# Edits to a minibinder against a PUA RNA-binding domain protein

The target is a PUA RNA-binding domain-containing protein from Sordariomyceta.

Target sequence: MGDDKTQEWMNKLAGKTLGDEPSSETSFCKRDLPQQTRVIEPGMMVTKDFNPDRLNVHVKEDGTVSHVSHG

Starting binder: DNEKEEEKEAREFSNTLSSVLNKKYGISKKQKKLVFEFMKDFVRSVKSKKHRKSAFKDFLKSEKLIEKMWKKLKNGEKPKLSEFFVVNQ

Every structure and every change in binding described here is computed, and none has been measured.

Mutant 1. V46L + A55H ranks far worse than the starting design, which remains the parent. Binder Val46, in a loop, rests against target Met45, and binder Ala55, in helix 3, grazes target Met45 and Thr47. Both replacements are larger, so crowding around the methionine is plausible, but the mutant cannot be placed reliably on the target and neither edit is tested alone.

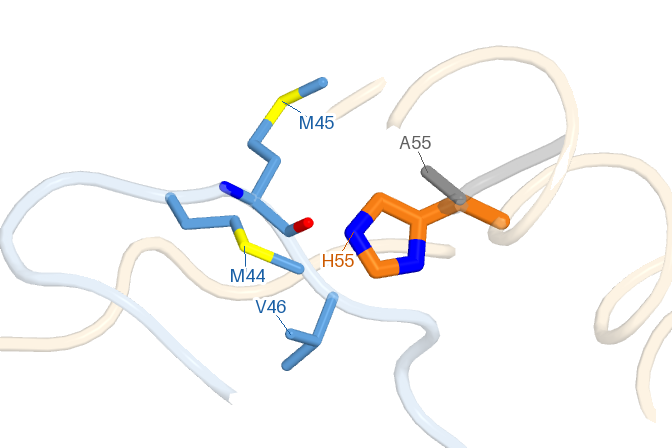
The A55H edit near target Met44, Met45 and Val46, with the old side chain gray, the new one orange and the target's residues blue. The close-ups each come from a single predicted structure, whose polar contacts are dashed; only those that persist from model to model count as bonds in the text.

Mutant 2. With D58N + F59L, the modelled interaction gets weaker, and the parent stays. In helix 3, binder Asp58 forms a salt bridge with target Arg38 and leans on target Thr47, which binder Phe59 only brushes. Asparagine keeps the shape of aspartate without its charge, so losing the bridge is a likely cost. The mutant's pose is uncertain, though, and the smaller residue at 59 may contribute.

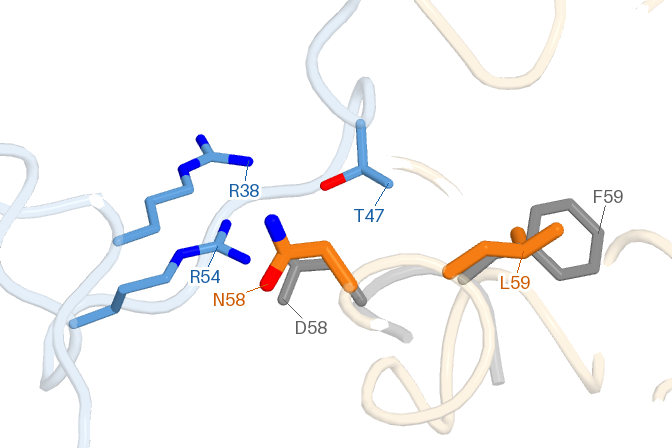
D58N + F59L, with target Arg38, Thr47 and Arg54.

Mutant 3. K50R is predicted to bind more tightly and becomes the parent. Binder Lys50, in helix 3, makes a salt bridge with target Glu41, and arginine makes it too. The contacts alone don't explain the gain, although a flat guanidinium group may pair with the carboxylate better than lysine's amine does.

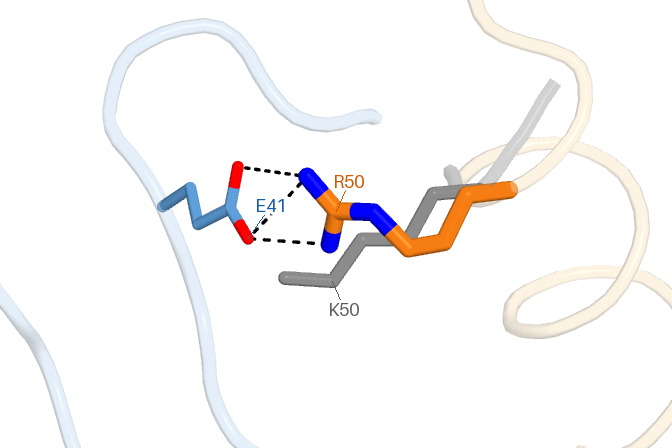
K50R beside target Glu41.

Mutant 4. F85D is predicted to be very harmful and is dropped. Phe85 sits in the binder's strand and covers target Met45, Val46 and Thr47. With aspartate there, no dependable binding mode emerges. Presumably a small charged group fails to fill the ring's space and is costly to strip of water against this largely nonpolar patch.

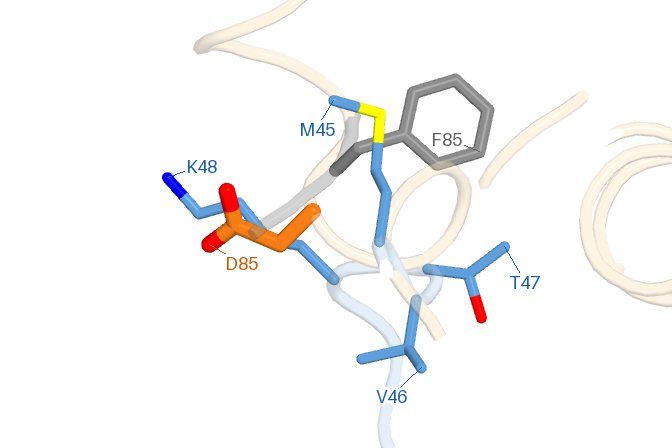
F85D laid onto the parent's pose, with target Met45, Val46, Thr47 and Lys48.

Mutant 5. F42V + H51Y + K64S ranks better, and all three edits carry forward. In helix 3, binder His51 hydrogen-bonds to target Glu41 and lies against that residue and Met44. Tyrosine keeps these contacts, extends to target Gly43 and adds a hydrogen bond to the backbone of target Pro42. Binder Val42 touches target Met45 as the phenylalanine did, and binder Ser64 comes just within reach of target Asp49, where the lysine had no lasting contact. Binder Ser45 and Ala55 also settle against the methionine, while Phe85 loses target Val46. The tyrosine is a tempting explanation, but the credit belongs to the set.

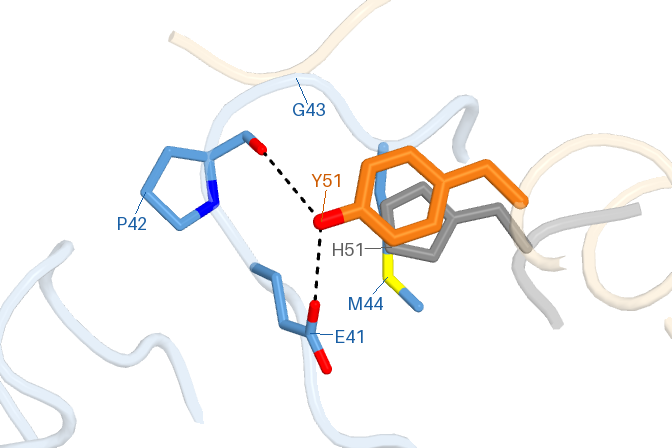
H51Y among target Glu41, Pro42, Gly43 and Met44.

Mutant 6. L65A is predicted to bind more weakly, so the leucine stays. From helix 4, binder Leu65 reaches target Thr47 and Asp49, and alanine is too short to hold either. Binder Phe85 regains target Val46, but binder Ser45 slips off target Met45. The leucine's bulk seems to be needed to close this end of the interface.

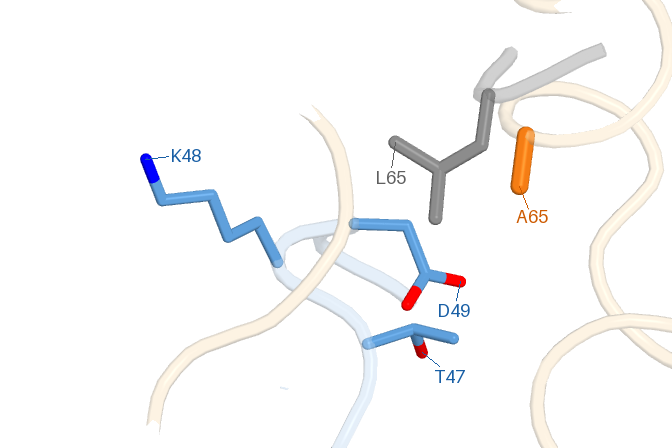
L65A opposite target Thr47, Lys48 and Asp49.

Mutant 7. L81V + E83D + F85L ranks worse and is set aside. The binder's loop positions 81 and 83 make only glancing contact, with target Met45 and Lys48 respectively, both before and after. Leu85 still meets target Met45 and Thr47. Binder Val87 picks up the methionine, but binder Val42 and Ser45 lose it, and Tyr51 loses its bond to the target's Pro42 backbone. Three smaller side chains may let the binder sit differently, though their effects can't be separated here.

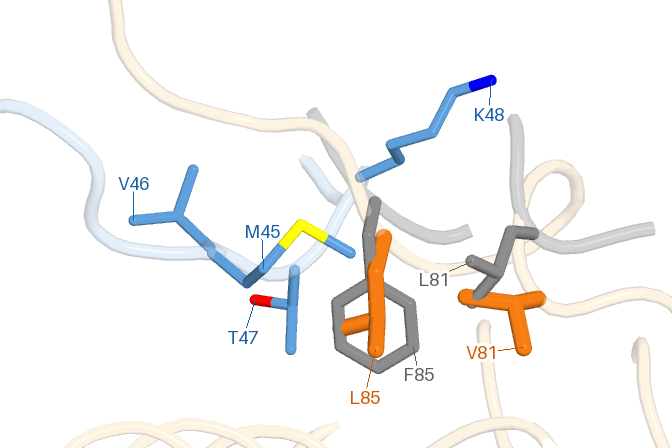
F85L and L81V, with target Met45, Val46, Thr47 and Lys48.

Mutant 8. For Y25F + V46A + Y51K, the modelled interaction gets much weaker, and the parent is unchanged. Binder position 25 makes no steady target contact with either ring. Binder Ala46 scarcely reaches target Met45, and binder Val42 and Ser45 come away from it, although Leu81 moves in. Binder Lys51 keeps target Met44 and the bond to the Pro42 backbone, but loses Glu41 and Gly43. Despite its charge, it forms no salt bridge with the glutamate. The losses at both 46 and 51 probably matter.

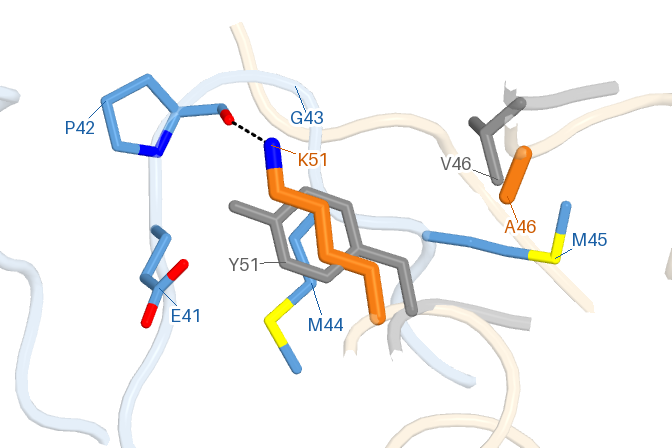
Y51K and V46A, with the target stretch from Glu41 to Met45.

Mutant 9. Y51V is predicted to bind far more weakly and is not kept. Valine touches target Met44 and Met45 but gives up the tyrosine's hydrogen bonds and its contact with target Glu41 and Gly43. Binder Ser45 also leaves the methionine. This edit stands alone, so it suggests that nonpolar contact is not enough at 51, where the side chain needs reach and a polar tip.

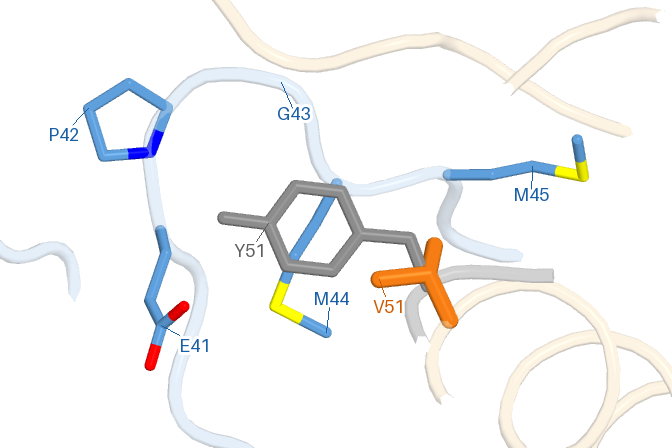
Y51V facing target Glu41 through Met45.

Mutant 10. F84Y is predicted to be harmless, with no real gain, and the parent keeps phenylalanine. This binder loop residue hydrogen-bonds to target Lys48 from backbone to backbone. Tyrosine does the same, and its hydroxyl finds no partner on the target.

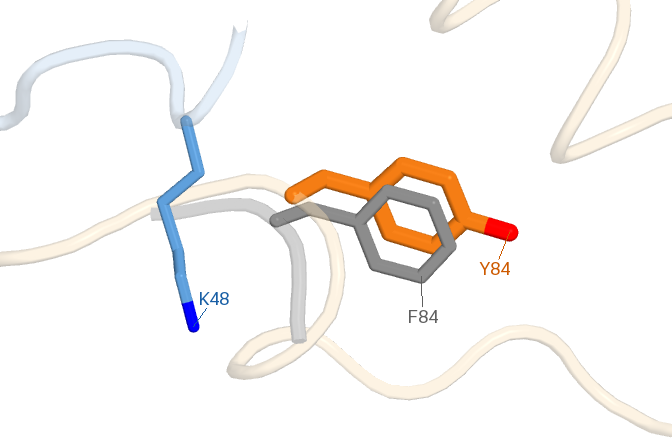
F84Y next to target Lys48.

Mutant 11. F59W + N88H ranks much worse than the parent, which is retained. Binder Trp59 makes no more of target Thr47 than the phenylalanine did. In the binder's strand, His88 keeps the asparagine's contact with target Ile40 and its backbone pairing with Gly43 and Met44. It adds target Val46 but loses a hydrogen bond to the target's Glu41 backbone. Contacts also drop away between binder Ser45 and target Met45, binder Tyr51 and target Pro42, and binder Ser62 and target Asp49. Either larger side chain could be unseating the binder.

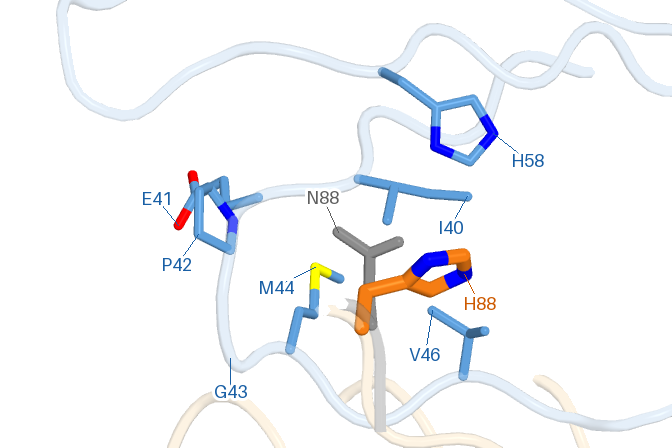
N88H with target Ile40, Glu41, Pro42, Gly43, Met44, Val46 and His58.

Mutant 12. Y51F + F59T + S62R is predicted to be strongly harmful, and none of it carries forward. Without the hydroxyl, binder Phe51 makes no hydrogen bonds to the target and retains only Met44. Binder Thr59 still just skims target Thr47, while binder Val42 and Ser45 lose target Met45. Binder Arg62 trades the serine's hydrogen bond with target Asp49 for a salt bridge and also reaches target Asn51, but this doesn't rescue the mutant. Blame cannot be assigned to one edit, yet phenylalanine, valine and lysine at binder position 51 all lack the bond to target Glu41, and all appear in mutants that rank far worse.

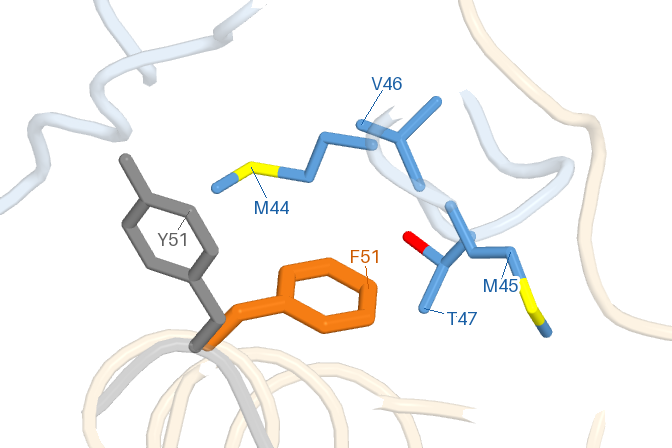
Y51F with the parent binder laid onto the mutant's pose, alongside target Met44, Met45, Val46 and Thr47.

Mutant 13. With D41N + V87I, the modelled interaction gets stronger, and this mutant takes over as the parent. In the binder's strand, Val87 lies against target Gly43. Isoleucine keeps that contact and reaches target Met45 as well, a natural use for an extra carbon on a branched side chain that suits strands. Binder position 41, in helix 2, has no steady target contact either way. The isoleucine is the likelier cause, but removing a charge could help indirectly.

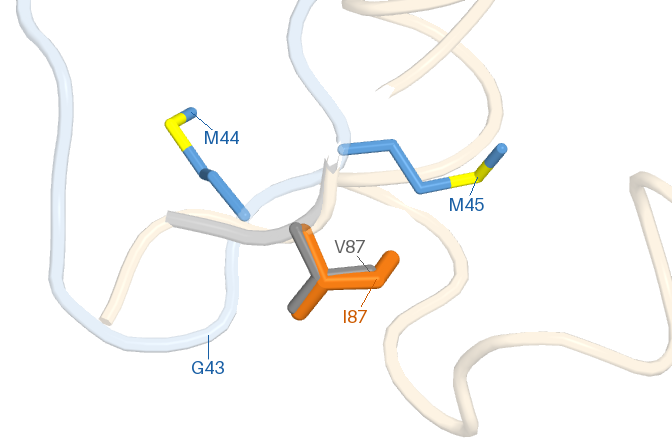
V87I against target Gly43, Met44 and Met45.

Mutant 14. E5K + K33E ranks about level with the parent and is not adopted. These binder residues, in helices 1 and 2, stay clear of the target before and after. The two reversals also leave the net charge the same, so little change is to be expected.

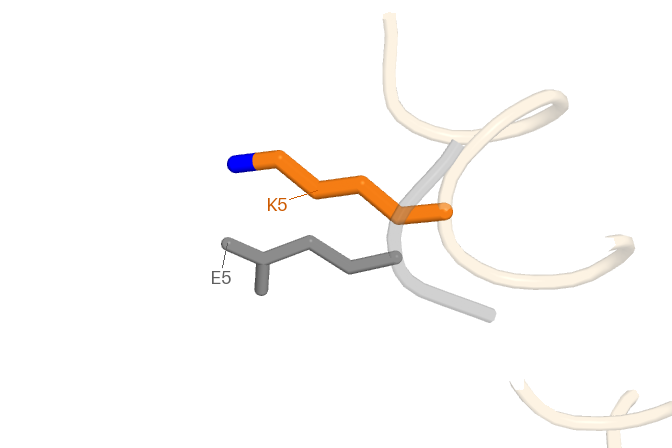
E5K, with no target residue close enough to be drawn.

Mutant 15. S14A + S45E is predicted to bind more weakly, and both serines stay. Binder position 14 is away from the target in either form. Binder Ser45, in helix 2, sits against target Met45, whereas glutamate makes no lasting contact, and binder Tyr51 loses its bond to the target's Pro42 backbone. A long, charged side chain looks a poor neighbor for the methionine.

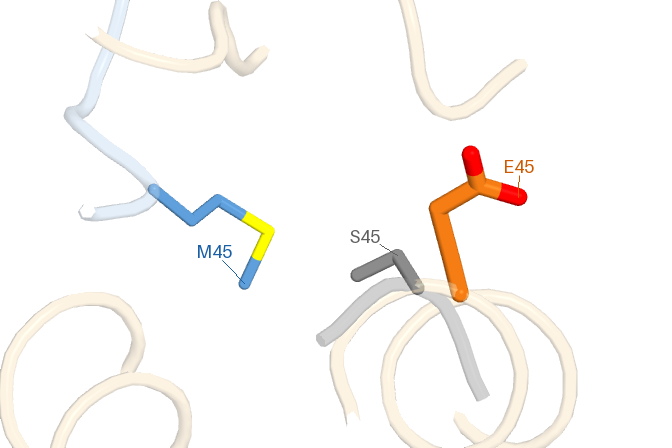
S45E near target Met45.

Mutant 16. F85L by itself ranks far worse and is discarded. The parent's ring covers target Met45 and Thr47, and with leucine the complex can no longer be modelled with confidence. Leucine did hold those contacts in mutant 7, with other edits and an earlier parent, but that mutant also ranked worse. Together with the aspartate result, this suggests that the site needs the ring's broad, flat surface as well as its hydrophobicity.

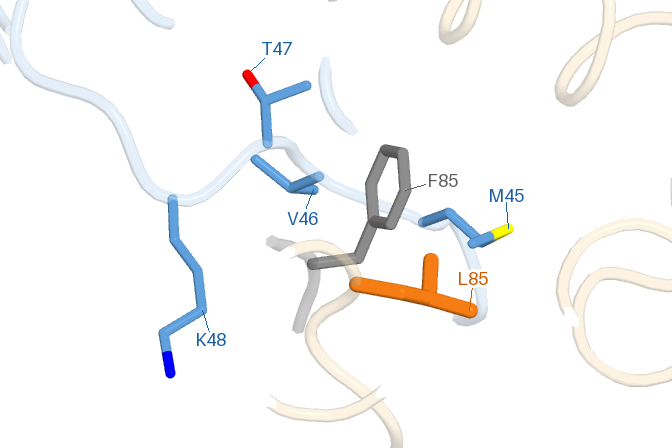
F85L laid onto the parent's pose, with target Met45, Val46, Thr47 and Lys48.

Mutant 17. S45E alone is predicted to be harmful, so the parent stands. Binder position 45 again loses target Met45, this time along with binder Val42, and the bond from binder Tyr51 to the target's Pro42 backbone goes too. The glutamate is therefore enough to account for the outcome of mutant 15.

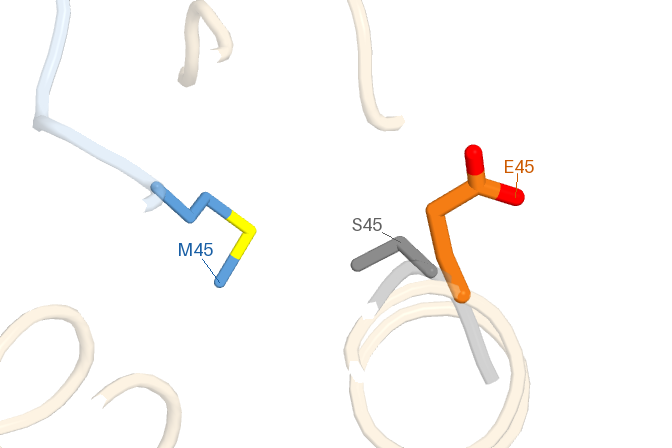
The single edit S45E, with target Met45.

Mutant 18. F84Y, now on the newer parent, leaves predicted binding essentially unchanged and is not taken up. The backbone hydrogen bond to target Lys48 persists, consistent with a position that works through its main chain and accepts either ring.

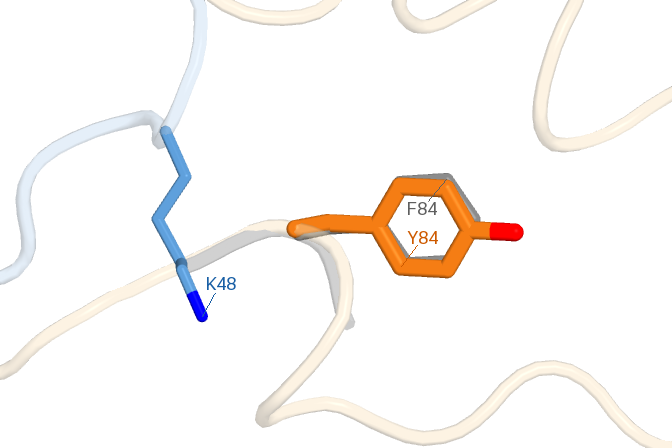
F84Y and target Lys48.

The best design overall is mutant 13, which carries D41N + F42V + K50R + H51Y + K64S + V87I. It ranks far better than the start, and its interface is predicted with confidence.

Final binder: DNEKEEEKEAREFSNTLSSVLNKKYGISKKQKKLVFEFMKNVVRSVKSKRYRKSAFKDFLKSESLIEKMWKKLKNGEKPKLSEFFVINQ

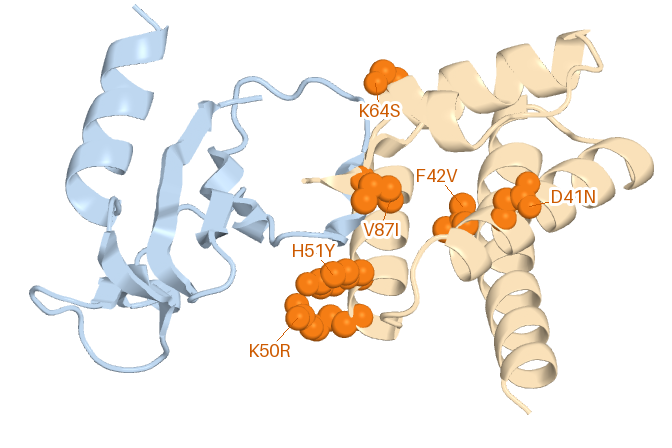
The whole final complex, with the target pale blue, the binder pale orange and the side chains that differ from the start as orange spheres.

The predictions favor a binder that pairs its backbone with the target's, here from binder Phe84, Val86 and Asn88 to target Lys48, Val46, Met44 and Gly43, and that closely surrounds target Met45. Around that methionine they favor an aromatic ring at binder position 85 and compact, uncharged side chains at 42, 45, 46 and 55, with leucine at 81 and isoleucine at 87 completing the enclosure. Target Glu41 is best served by arginine at binder position 50 and tyrosine at 51, whose ring and hydroxyl combine packing with hydrogen bonding. Elsewhere, the best model keeps an acidic residue at binder position 58 for target Arg38, serine at 62 for Asp49, and leucine at 65 over Thr47 and Asp49.

The changes to avoid are a negative charge at binder position 45 or 85, a smaller side chain at 65 or 85, and anything at 51 that gives up the hydrogen bond to target Glu41. Resizing binder position 46, enlarging 55 or 88, neutralizing 58 and replacing Phe59 also look unfavorable, though these were only tried alongside other edits.